Mutational analysis of a helical minibinder against ribosomal protein bL9

An exposed leucine, set among the charged side chains of a long helix, marked the site studied on large ribosomal subunit protein bL9 from Candidatus Uhrbacteria bacterium. A 90-residue minibinder was varied against this site, and each variant was compared with the best design so far, termed the parent. All structures and effects on binding came from computational prediction, and none was measured.

Target sequence: MKVVFLQTVKKVAQKGVVKEVADGYARNFLIPHGLAKPATAEALQELKAEAERRKREAEEDLARVERIADSLDGYELEITVKISPAGTFYGGLAVKRISEELKKRGFSIAPEQISFKTDGPIKEPGAYEAVINFDHGLEAEIKIMVEGKEETL

Starting binder sequence: QQQQQQQEEIIQELIQAIDQLEQEVQEVEEEEEQVEQLEKQMLQQMGDGGGGSARERIERIFSTIRRKFRKRKRIIRRRIYRLRIELEAL

Predicted starting complex, target first:
């Protein structure tokens, strides 16, 4: 009889595979132990519909992420930060601030996606590089142009 | 039976294609490391007294090269992801 495997069975089939097996093996072992179910027309249709839905959703997500990564790769982000008389930032410029600045420019990037190429937060004006990590192993690299501005009365 | 054998052959072909593409990503990463070390050597040879314009030109060249590596990896990883979706659908 044909069965849909609900779990991987070593040397027999991987999870989700439809396979012809001996009736007694299916009825006395696979089905009672929840390792497989009969491959009825309804079960096969449900499996196919679910697989198509997952594929469509995954392709849409990949396309969305690719567009964002392409828009960000090589993007130049300009930030003005208050500086001390010594020319350093109060507390440093962390990934959370970069995330907020990107959001203002229409990019929804979480702080967890951002990595500076230097150790720790940015502490003085200059040009820096950061990597933005996306799902599916995609990356973008941005330039961060940081200018200092002393607070005035 | 014959249908089961055909499905198993397709699964094996997908796994092999994914493995080959993952190896291609690793090869790109190894080449990228070599380029990164070359950049460090060139900048170190200029020392602290090197002209700012020359340093900027070198950094722009390597920035362009790094963008090319990112694009190559992105294309390969897209193919890996699509093949994994196909594998899960079987």
């Amino acid at each position: 009889m044909k069965v849909v495997f609900l779990q991987t069975v070593k040397k027999v089939a991987q999870k989700g595979v439809v396979k012809e097996v001996a009736d007694g093996y299916a009825r006395n072992f696979l089905i009672p132990h929840g390792l497989a179910k009969p491959a009825t027309a309804e079960a096969l249709q449900e499996l196919k519909a679910e697989a198509e839905r997952r594929k469509r959703e995954a392709e849409e997500d990949l396309a969305r992420v690719e567009r964002i990564a392409d828009s960000l790769d090589g993007y130049e982000l300009e930030i003005t930060v208050k500086i001390s008389p010594a020319g350093t930032f109060y507390g440093g410029l962390a990934v959370k601030r970069i995330s907020e600045e990107l959001k203002k420019r229409g990019f929804s990037i979480a702080p967890e996606q951002i990595s500076f190429k230097t150790d720790g937060p940015i502490k003085e004006p200059g040009a820096y590089e950061a990597v933005i990590n996306f799902d599916h192993g995609l990356e973008a690299e941005i330039k961060i142009m940081v200018e200092g501005k002393e607070e005035t009365l | 039976q014959q249908q089961q054998q055909q499905q198993e052959e397709i699964i094996q072909e997908l796994i092999q294609a994914i493995d080959q593409l993952e190896q291609e990503v690793q090869e790109v990463e190894e080449e990228e490391e070599q380029v990164e070390q070359l950049e460090k050597q060139m900048l170190q040879q200029m020392g602290d007294g090197g002209g700012g314009s020359a340093r900027e030109r070198i950094e722009r060249i390597f920035s362009t090269i790094r963008r090319k590596f990112r694009k190559r990896k992105r294309i390969i990883r897209r193919r890996i992801y699509r093949l994994r979706i196909e594998l899960e659908a079987l």

The starting binder met the target through its second helix. Mutations below always refer to the binder.

The first variant combined p.Gln3Thr, p.Glu8Asn and p.Ile11Thr, at first-helix positions with no lasting target contact. It was predicted to bind about as well as the parent, which was retained. The new residues also stayed free of the target, probably explaining the tolerance.

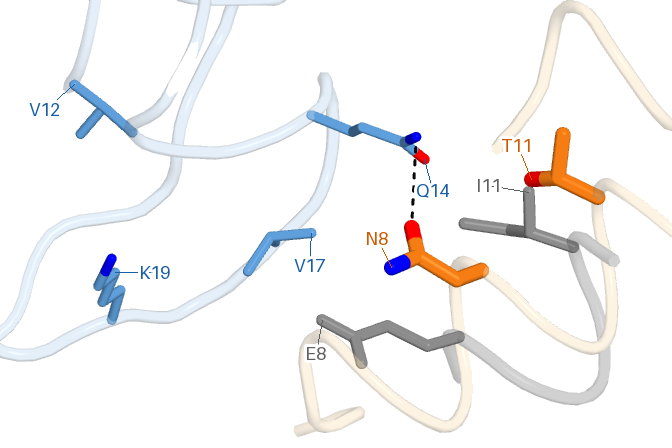
Mutations p.Glu8Asn and p.Ile11Thr, with old side chains in gray, new ones in orange, and target Val12, Gln14, Val17 and Lys19 in blue. Here and below, any dashes link polar atoms that lie close in one sampled model; the description keeps to bonds found in a majority of the models.

Next, p.Ile11Thr was joined by p.Arg70Lys and p.Glu86Ala. In the second helix, Arg70 had formed salt bridges with target Asp73 and Glu141, and Glu86 with target Lys55. The predicted result was poorer binding. No reliable pose emerged, although the shorter reach of lysine or the loss of the carboxylate may have been responsible.

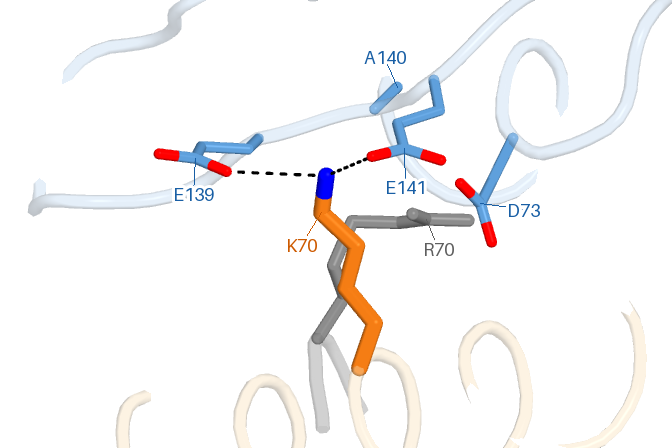
Mutation p.Arg70Lys with target Asp73, Glu139, Ala140 and Glu141.

Mutations p.Gln4Glu and p.Gln6Arg altered residues outside the interface, while p.Glu86Asp shortened the partner of target Lys55. Their computed effect on binding was neutral, and the parent stood. Asp86 kept the salt bridge, though close to the like charge of target Glu59, suggesting that either acid could serve.

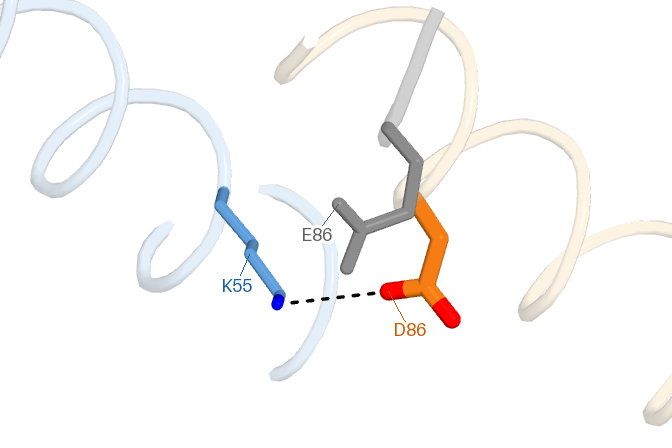
Mutation p.Glu86Asp with target Lys55.

Another variant carried p.Lys73Ile, p.Glu86Val and p.Ala89Gln. Lys73 and Ala89 had only grazed target Glu139 and Ala51, respectively, whereas Glu86 had paired with target Lys55. This binder was predicted to hold the target less well than the parent and could not be placed with confidence. Valine cannot form a salt bridge, which offered one possible cause.

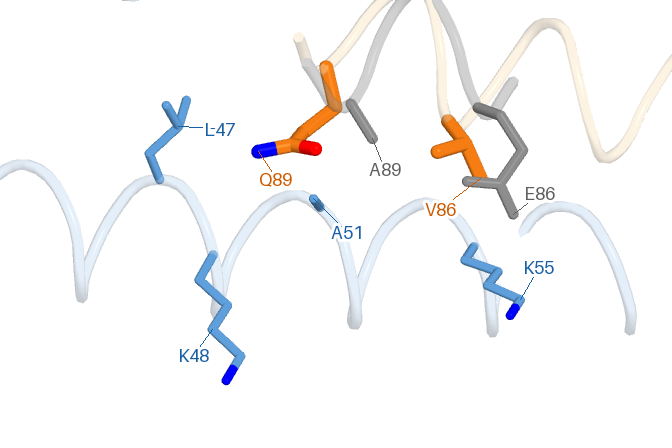
Mutations p.Ala89Gln and p.Glu86Val with target Leu47, Lys48, Ala51 and Lys55.

The combination of p.Gln4Tyr, p.Arg66Lys and p.Arg78Asn replaced a free glutamine and two interface arginines. Arg66 had bridged to target Glu129 and Glu141, near Lys117, and Arg78 had rested on target Leu62 while pairing with Glu66. The net prediction was weaker binding. Without a dependable pose, the loss could not be traced to any one mutation.

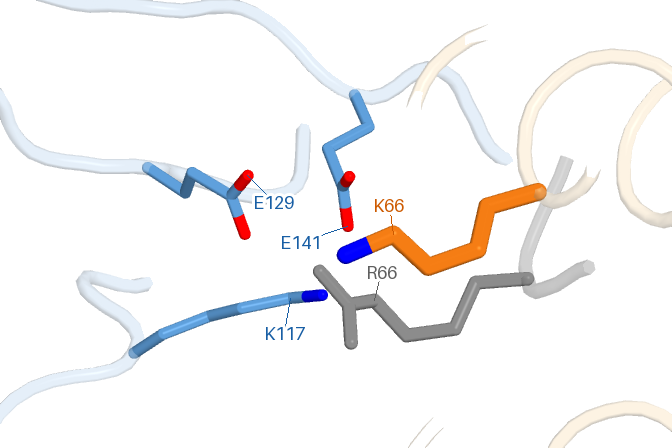
Mutation p.Arg66Lys with target Lys117, Glu129 and Glu141.

Mutations p.Arg74Asn, p.Arg82Ala and p.Ile85Tyr followed. Arg74 had paired with target Asp70 and lain against Leu138, Arg82 had touched target Leu62, and Ile85 had covered target Lys55 and Ala58. The modelled effect on binding was negative, and the pose was uncertain. A lost salt bridge, reduced packing and crowding by tyrosine were all plausible causes.

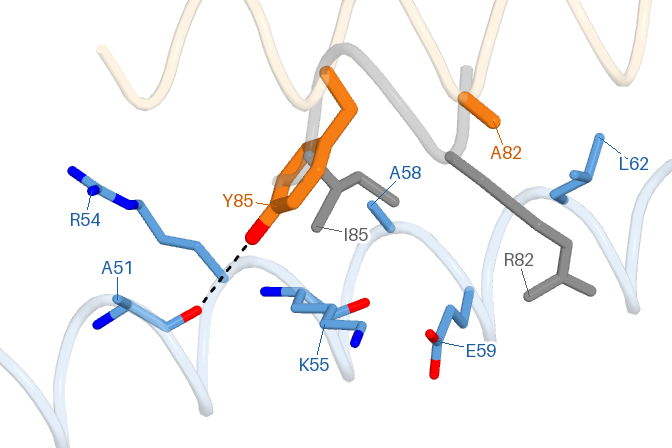
Mutations p.Ile85Tyr and p.Arg82Ala with target Arg54, Lys55, Ala58 and Leu62.

Alongside p.Gln4Tyr, outside the interface, p.Arg74Leu and p.Glu86Tyr replaced the charged partners of target Asp70 and Lys55. The binder bearing them was expected to bind worse than the parent. Its placement was unresolved, but neither new side chain could have preserved those ion pairs, which may have mattered.

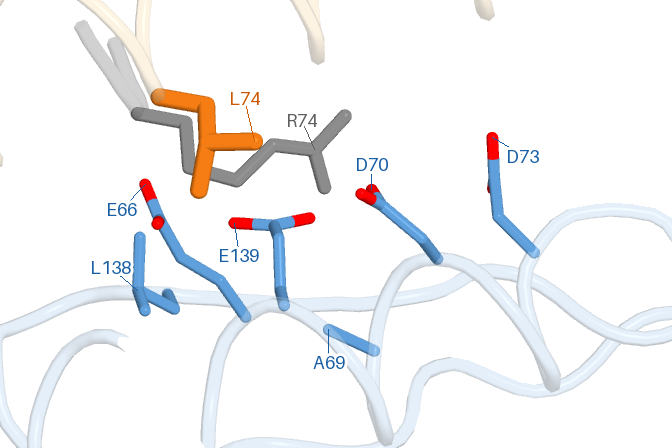
Mutation p.Arg74Leu with target Glu66, Ala69, Asp70, Asp73 and Leu138.

The next set comprised p.Arg70Glu, p.Lys73Glu and p.Ala89Val. Arg70 had engaged target Asp73 and Glu141, while Lys73 and Ala89 had brushed target Glu139 and Ala51. Overall, predicted binding was poorer. No trustworthy pose was found, and repulsion between the new glutamates and this acidic patch was a likely reason.

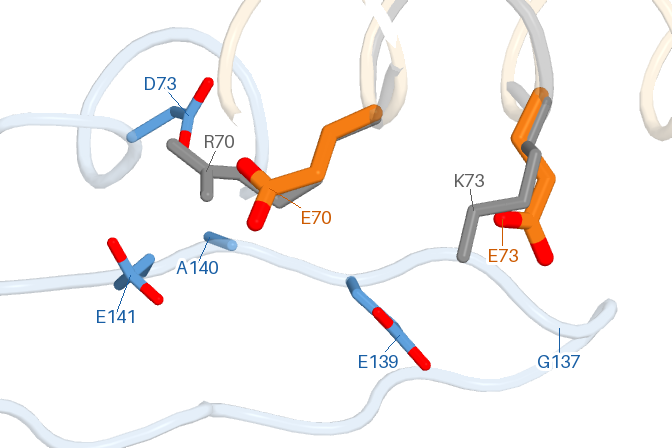
Mutations p.Arg70Glu and p.Lys73Glu, overlaid on the parent's pose, with target Asp73, Glu139 and Glu141.

Mutations p.Arg70Val, p.Arg78Ala and p.Ala89Tyr were then combined. Arg70 had paired with target Asp73 and Glu141, Arg78 had contacted target Leu62 and Glu66, and Ala89 had scarcely reached target Ala51. The predicted effect on binding was strongly positive, and this variant became the parent. Val70 lay against target Glu139, Ala140 and Glu141, Ala78 against target Glu66, and Tyr89 across target Ala51, Arg54 and Lys55. Binder Arg82 took over the bridge to Glu66 and binder Ser63 gained a hydrogen bond to target Glu129, although binder Arg66 lost its bridge to Glu141. The aromatic ring may have supplied packing that alanine could not, but its share was not isolated.

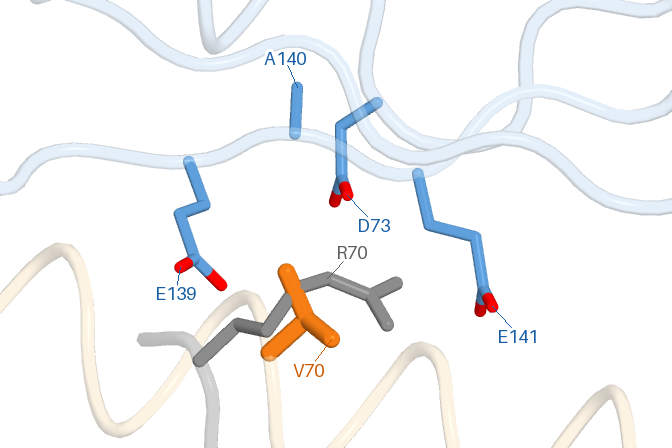
Mutation p.Arg70Val with target Asp73, Glu139, Ala140 and Glu141.

This parent received p.Arg67Lys, p.Lys71Leu and p.Arg82Phe. Arg67 and Lys71 had made glancing contact around target Asp73, and Arg82 had lain on target Leu62 while bridging to Glu66. The variant was predicted to bind far worse than the parent and had no reliable pose. With Arg78 already gone, removing Arg82 may have left Glu66 without a countercharge, or the rigid phenyl ring may have fitted badly.

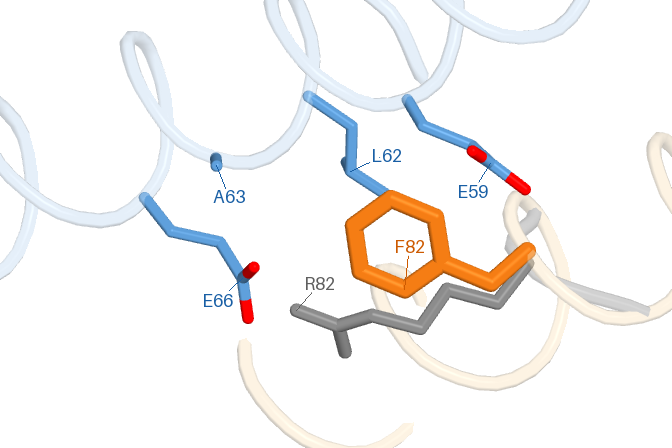
Mutation p.Arg82Phe, overlaid on the parent's pose, with target Glu59, Leu62, Ala63 and Glu66.

The reversion p.Val70Arg was tested with p.Arg82Leu and p.Glu86Asp. Val70 had covered the target strand from Glu139 to Glu141, Arg82 had contacted target Leu62 and Glu66, and Glu86 had paired with target Lys55 near Glu59. The predicted result was improved binding, and all three mutations were carried forward. In a shifted pose, Arg70 regained its bridges to target Asp73 and Glu141, Leu82 nestled among target Lys55, Ala58, Glu59 and Leu62, and Asp86 held Lys55. Binder Arg67 gained bonds to target Asp70 and Asp73, while the links to target Glu129 were lost. A charge at position 82 thus seemed dispensable here, perhaps because leucine suited the aliphatic surface of the target helix.

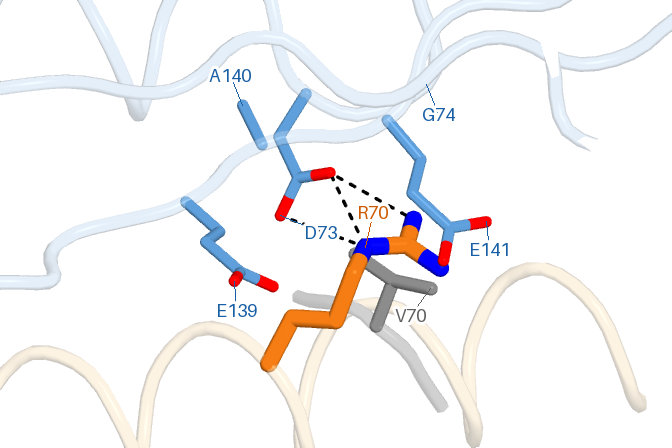
Mutation p.Val70Arg with target Asp73, Gly74, Glu139, Ala140 and Glu141.

Mutations p.Gln2Thr, p.Ile85Val and p.Tyr89Asn came next. Gln2 had been free, Ile85 had rested on target Arg54 and Lys55, and Tyr89 had spanned target Leu47, Glu50, Ala51 and Arg54, hydrogen bonding to Glu50. The computed effect on binding was neutral, leaving the parent in place. Val85 still touched Lys55, and Asn89 hydrogen bonded to Arg54 and the Ala51 backbone, possibly compensating for the missing ring.

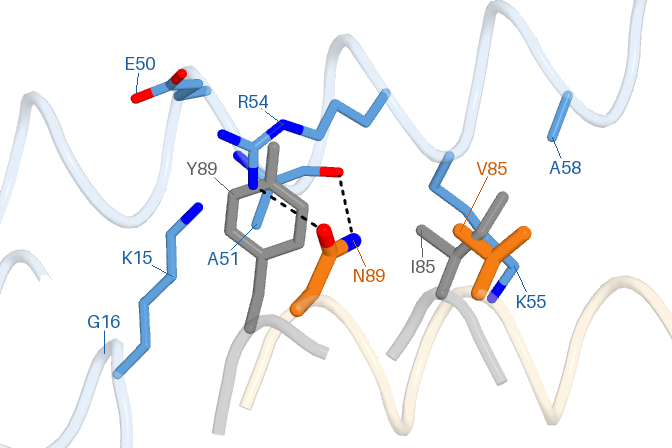
Mutations p.Tyr89Asn and p.Ile85Val with target Glu50, Ala51, Arg54 and Lys55.

A related variant paired p.Tyr89Asn, again removing the ring from the target helix, with p.Gln1Ser and p.Ile58Val at noncontacting positions. It was predicted to bind about as well as the parent and was not adopted. Asn89 made the same hydrogen bonds, supporting the idea of polar compensation, although binder Ile85 lost contact with target Arg54.

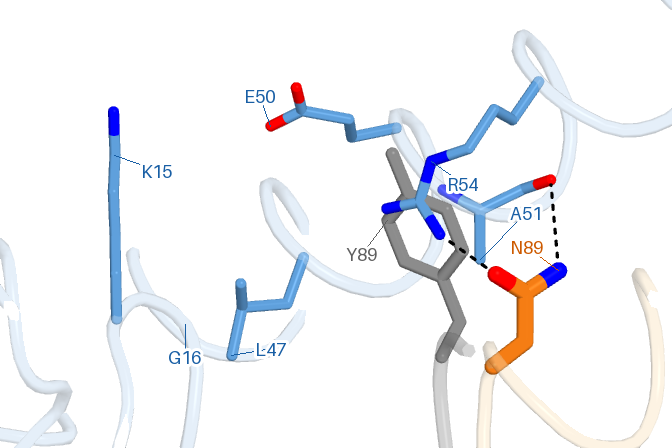
Mutation p.Tyr89Asn with target Leu47, Glu50, Ala51 and Arg54.

The following variant contained p.Ile10Ala, p.Arg67Lys and p.Ile85Val. Ile10 had lain outside the interface, Arg67 had paired with target Asp70 and bonded to the backbone there and at Asp73, and Ile85 had touched target Arg54 and Lys55. On balance, predicted binding was unaffected, and the parent was kept. Val85 preserved its packing, whereas Lys67 merely rested on Asp73, implying that the arginine's polar bonds were not essential.

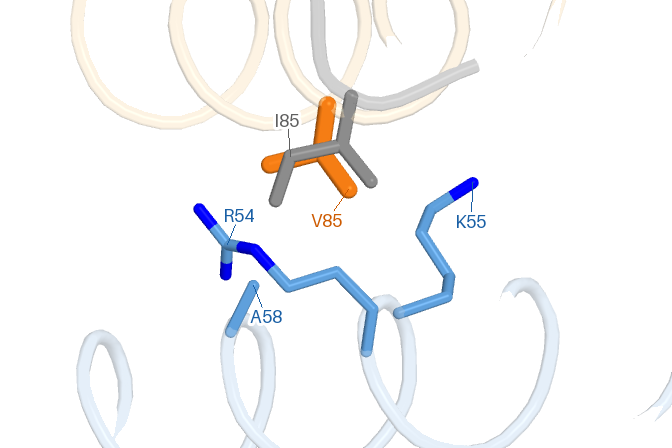
Mutation p.Ile85Val with target Arg54, Lys55 and Ala58.

Position 85, against target Arg54 and Lys55, was varied again in the set p.Gln4Met, p.Ile85Thr and p.Glu88Lys. Gln4 had skimmed target Lys19 and Glu20, and Glu88 target Lys15 and Gly16. The modelled effect on binding was strongly negative. None of the new residues kept a stable contact, binder Leu82 parted from Lys55, and binder Tyr89 lost its packing on target Leu47 and its bond to Glu50. Threonine may have been too polar for this spot, or Lys88 may have been repelled by target Lys15.

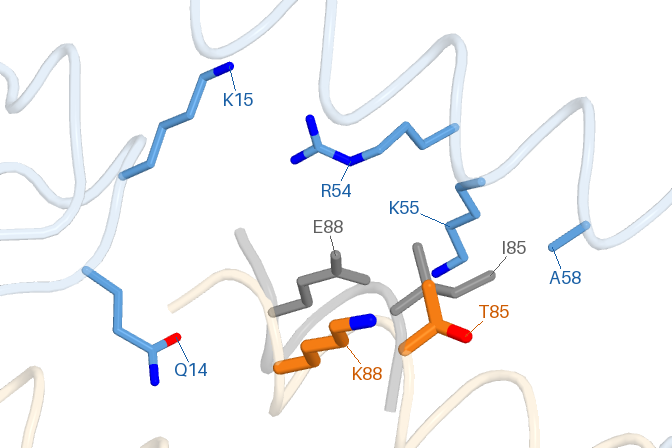
Mutations p.Ile85Thr and p.Glu88Lys with target Lys15, Arg54, Lys55 and Ala58.

Mutations p.Tyr81Trp, p.Leu82Ala and p.Tyr89Arg were made together. Tyr81 had contacted target Ala58, Leu62 and His136 and hydrogen bonded to Arg54, while Leu82 and Tyr89 had lined the target helix from Leu47 to Leu62. This binder was predicted to bind far worse than the parent. No credible pose remained, perhaps because the size or charge of several packing residues had changed at once.

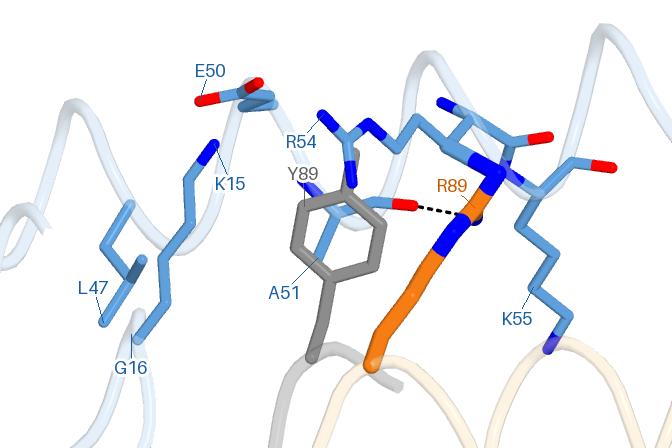
Mutation p.Tyr89Arg with target Leu47, Glu50, Ala51, Arg54 and Lys55.

Another variant introduced p.Arg74Gly, p.Asp86Leu and p.Glu88Met. Arg74 had bridged to target Glu66, Asp70 and Asp73, lain against Ala69 and Leu138, and bonded to the Glu139 backbone. Asp86 had paired with target Lys55, and Glu88 had grazed target Lys15 and Gly16. The prediction was much poorer binding, with no settled pose. Lost salt bridges probably contributed, and glycine may also have destabilized the helix.

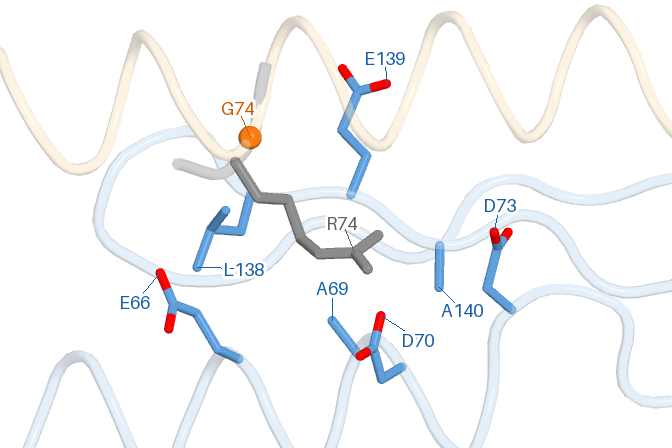
Mutation p.Arg74Gly with target Glu66, Asp70, Asp73, Leu138 and Glu139.

Near the chain ends, p.Gln3Val, p.Gln4Met and p.Leu90Ala replaced residues in faint contact with the target at Lys2, at Lys19 and Glu20, and from Gly16 to Val18, respectively. The computed effect on binding was neutral, and the parent was retained. Val3 still brushed Lys2, Met4 and Ala90 made no lasting contact, and binder Tyr89 lost its hydrogen bond to target Glu50. These peripheral interactions apparently mattered little.

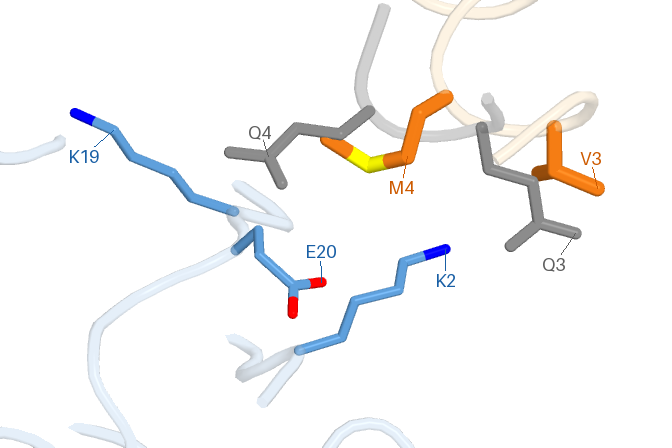
Mutations p.Gln4Met and p.Gln3Val with target Lys2, Lys19 and Glu20.

The best design overall differed from the start by p.Arg78Ala, p.Arg82Leu, p.Glu86Asp and p.Ala89Tyr. It was predicted to bind far better than the starting binder, through a confidently modelled interface.

Final binder sequence: QQQQQQQEEIIQELIQAIDQLEQEVQEVEEEEEQVEQLEKQMLQQMGDGGGGSARERIERIFSTIRRKFRKRKRIIRARIYLLRIDLEYL

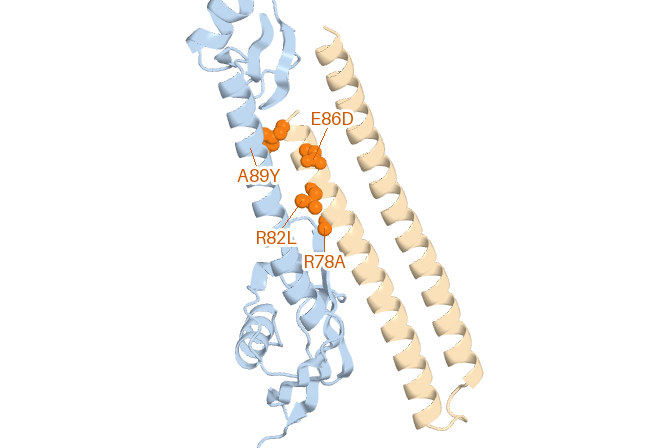
The final complex, with the target in pale blue, the binder in pale orange, and side chains that differ from the start as orange spheres.

Taken together, the predictions favored a helix with a basic stretch followed by a largely nonpolar one, although grouped mutations left individual contributions uncertain. Binder Arg67, Arg70, Lys71 and Arg74 faced the acidic patch of target Glu66, Asp70, Asp73 and Glu141. Every variant lacking Arg74 fared worse, whereas position 67 accepted lysine and position 70 accommodated arginine or valine. Along the target helix from Leu47 to Leu62, the predictions favored a small residue at binder position 78, tyrosine at 81, leucine at 82, isoleucine or valine at 85, an acid at 86 for target Lys55, and tyrosine or asparagine at 89. The changes to avoid, each seen only in combinations with poorer predicted binding, included acids at 70 and 73, an uncharged residue at 86, phenylalanine or alanine at 82, threonine or tyrosine at 85, and positive charge at 88 or 89.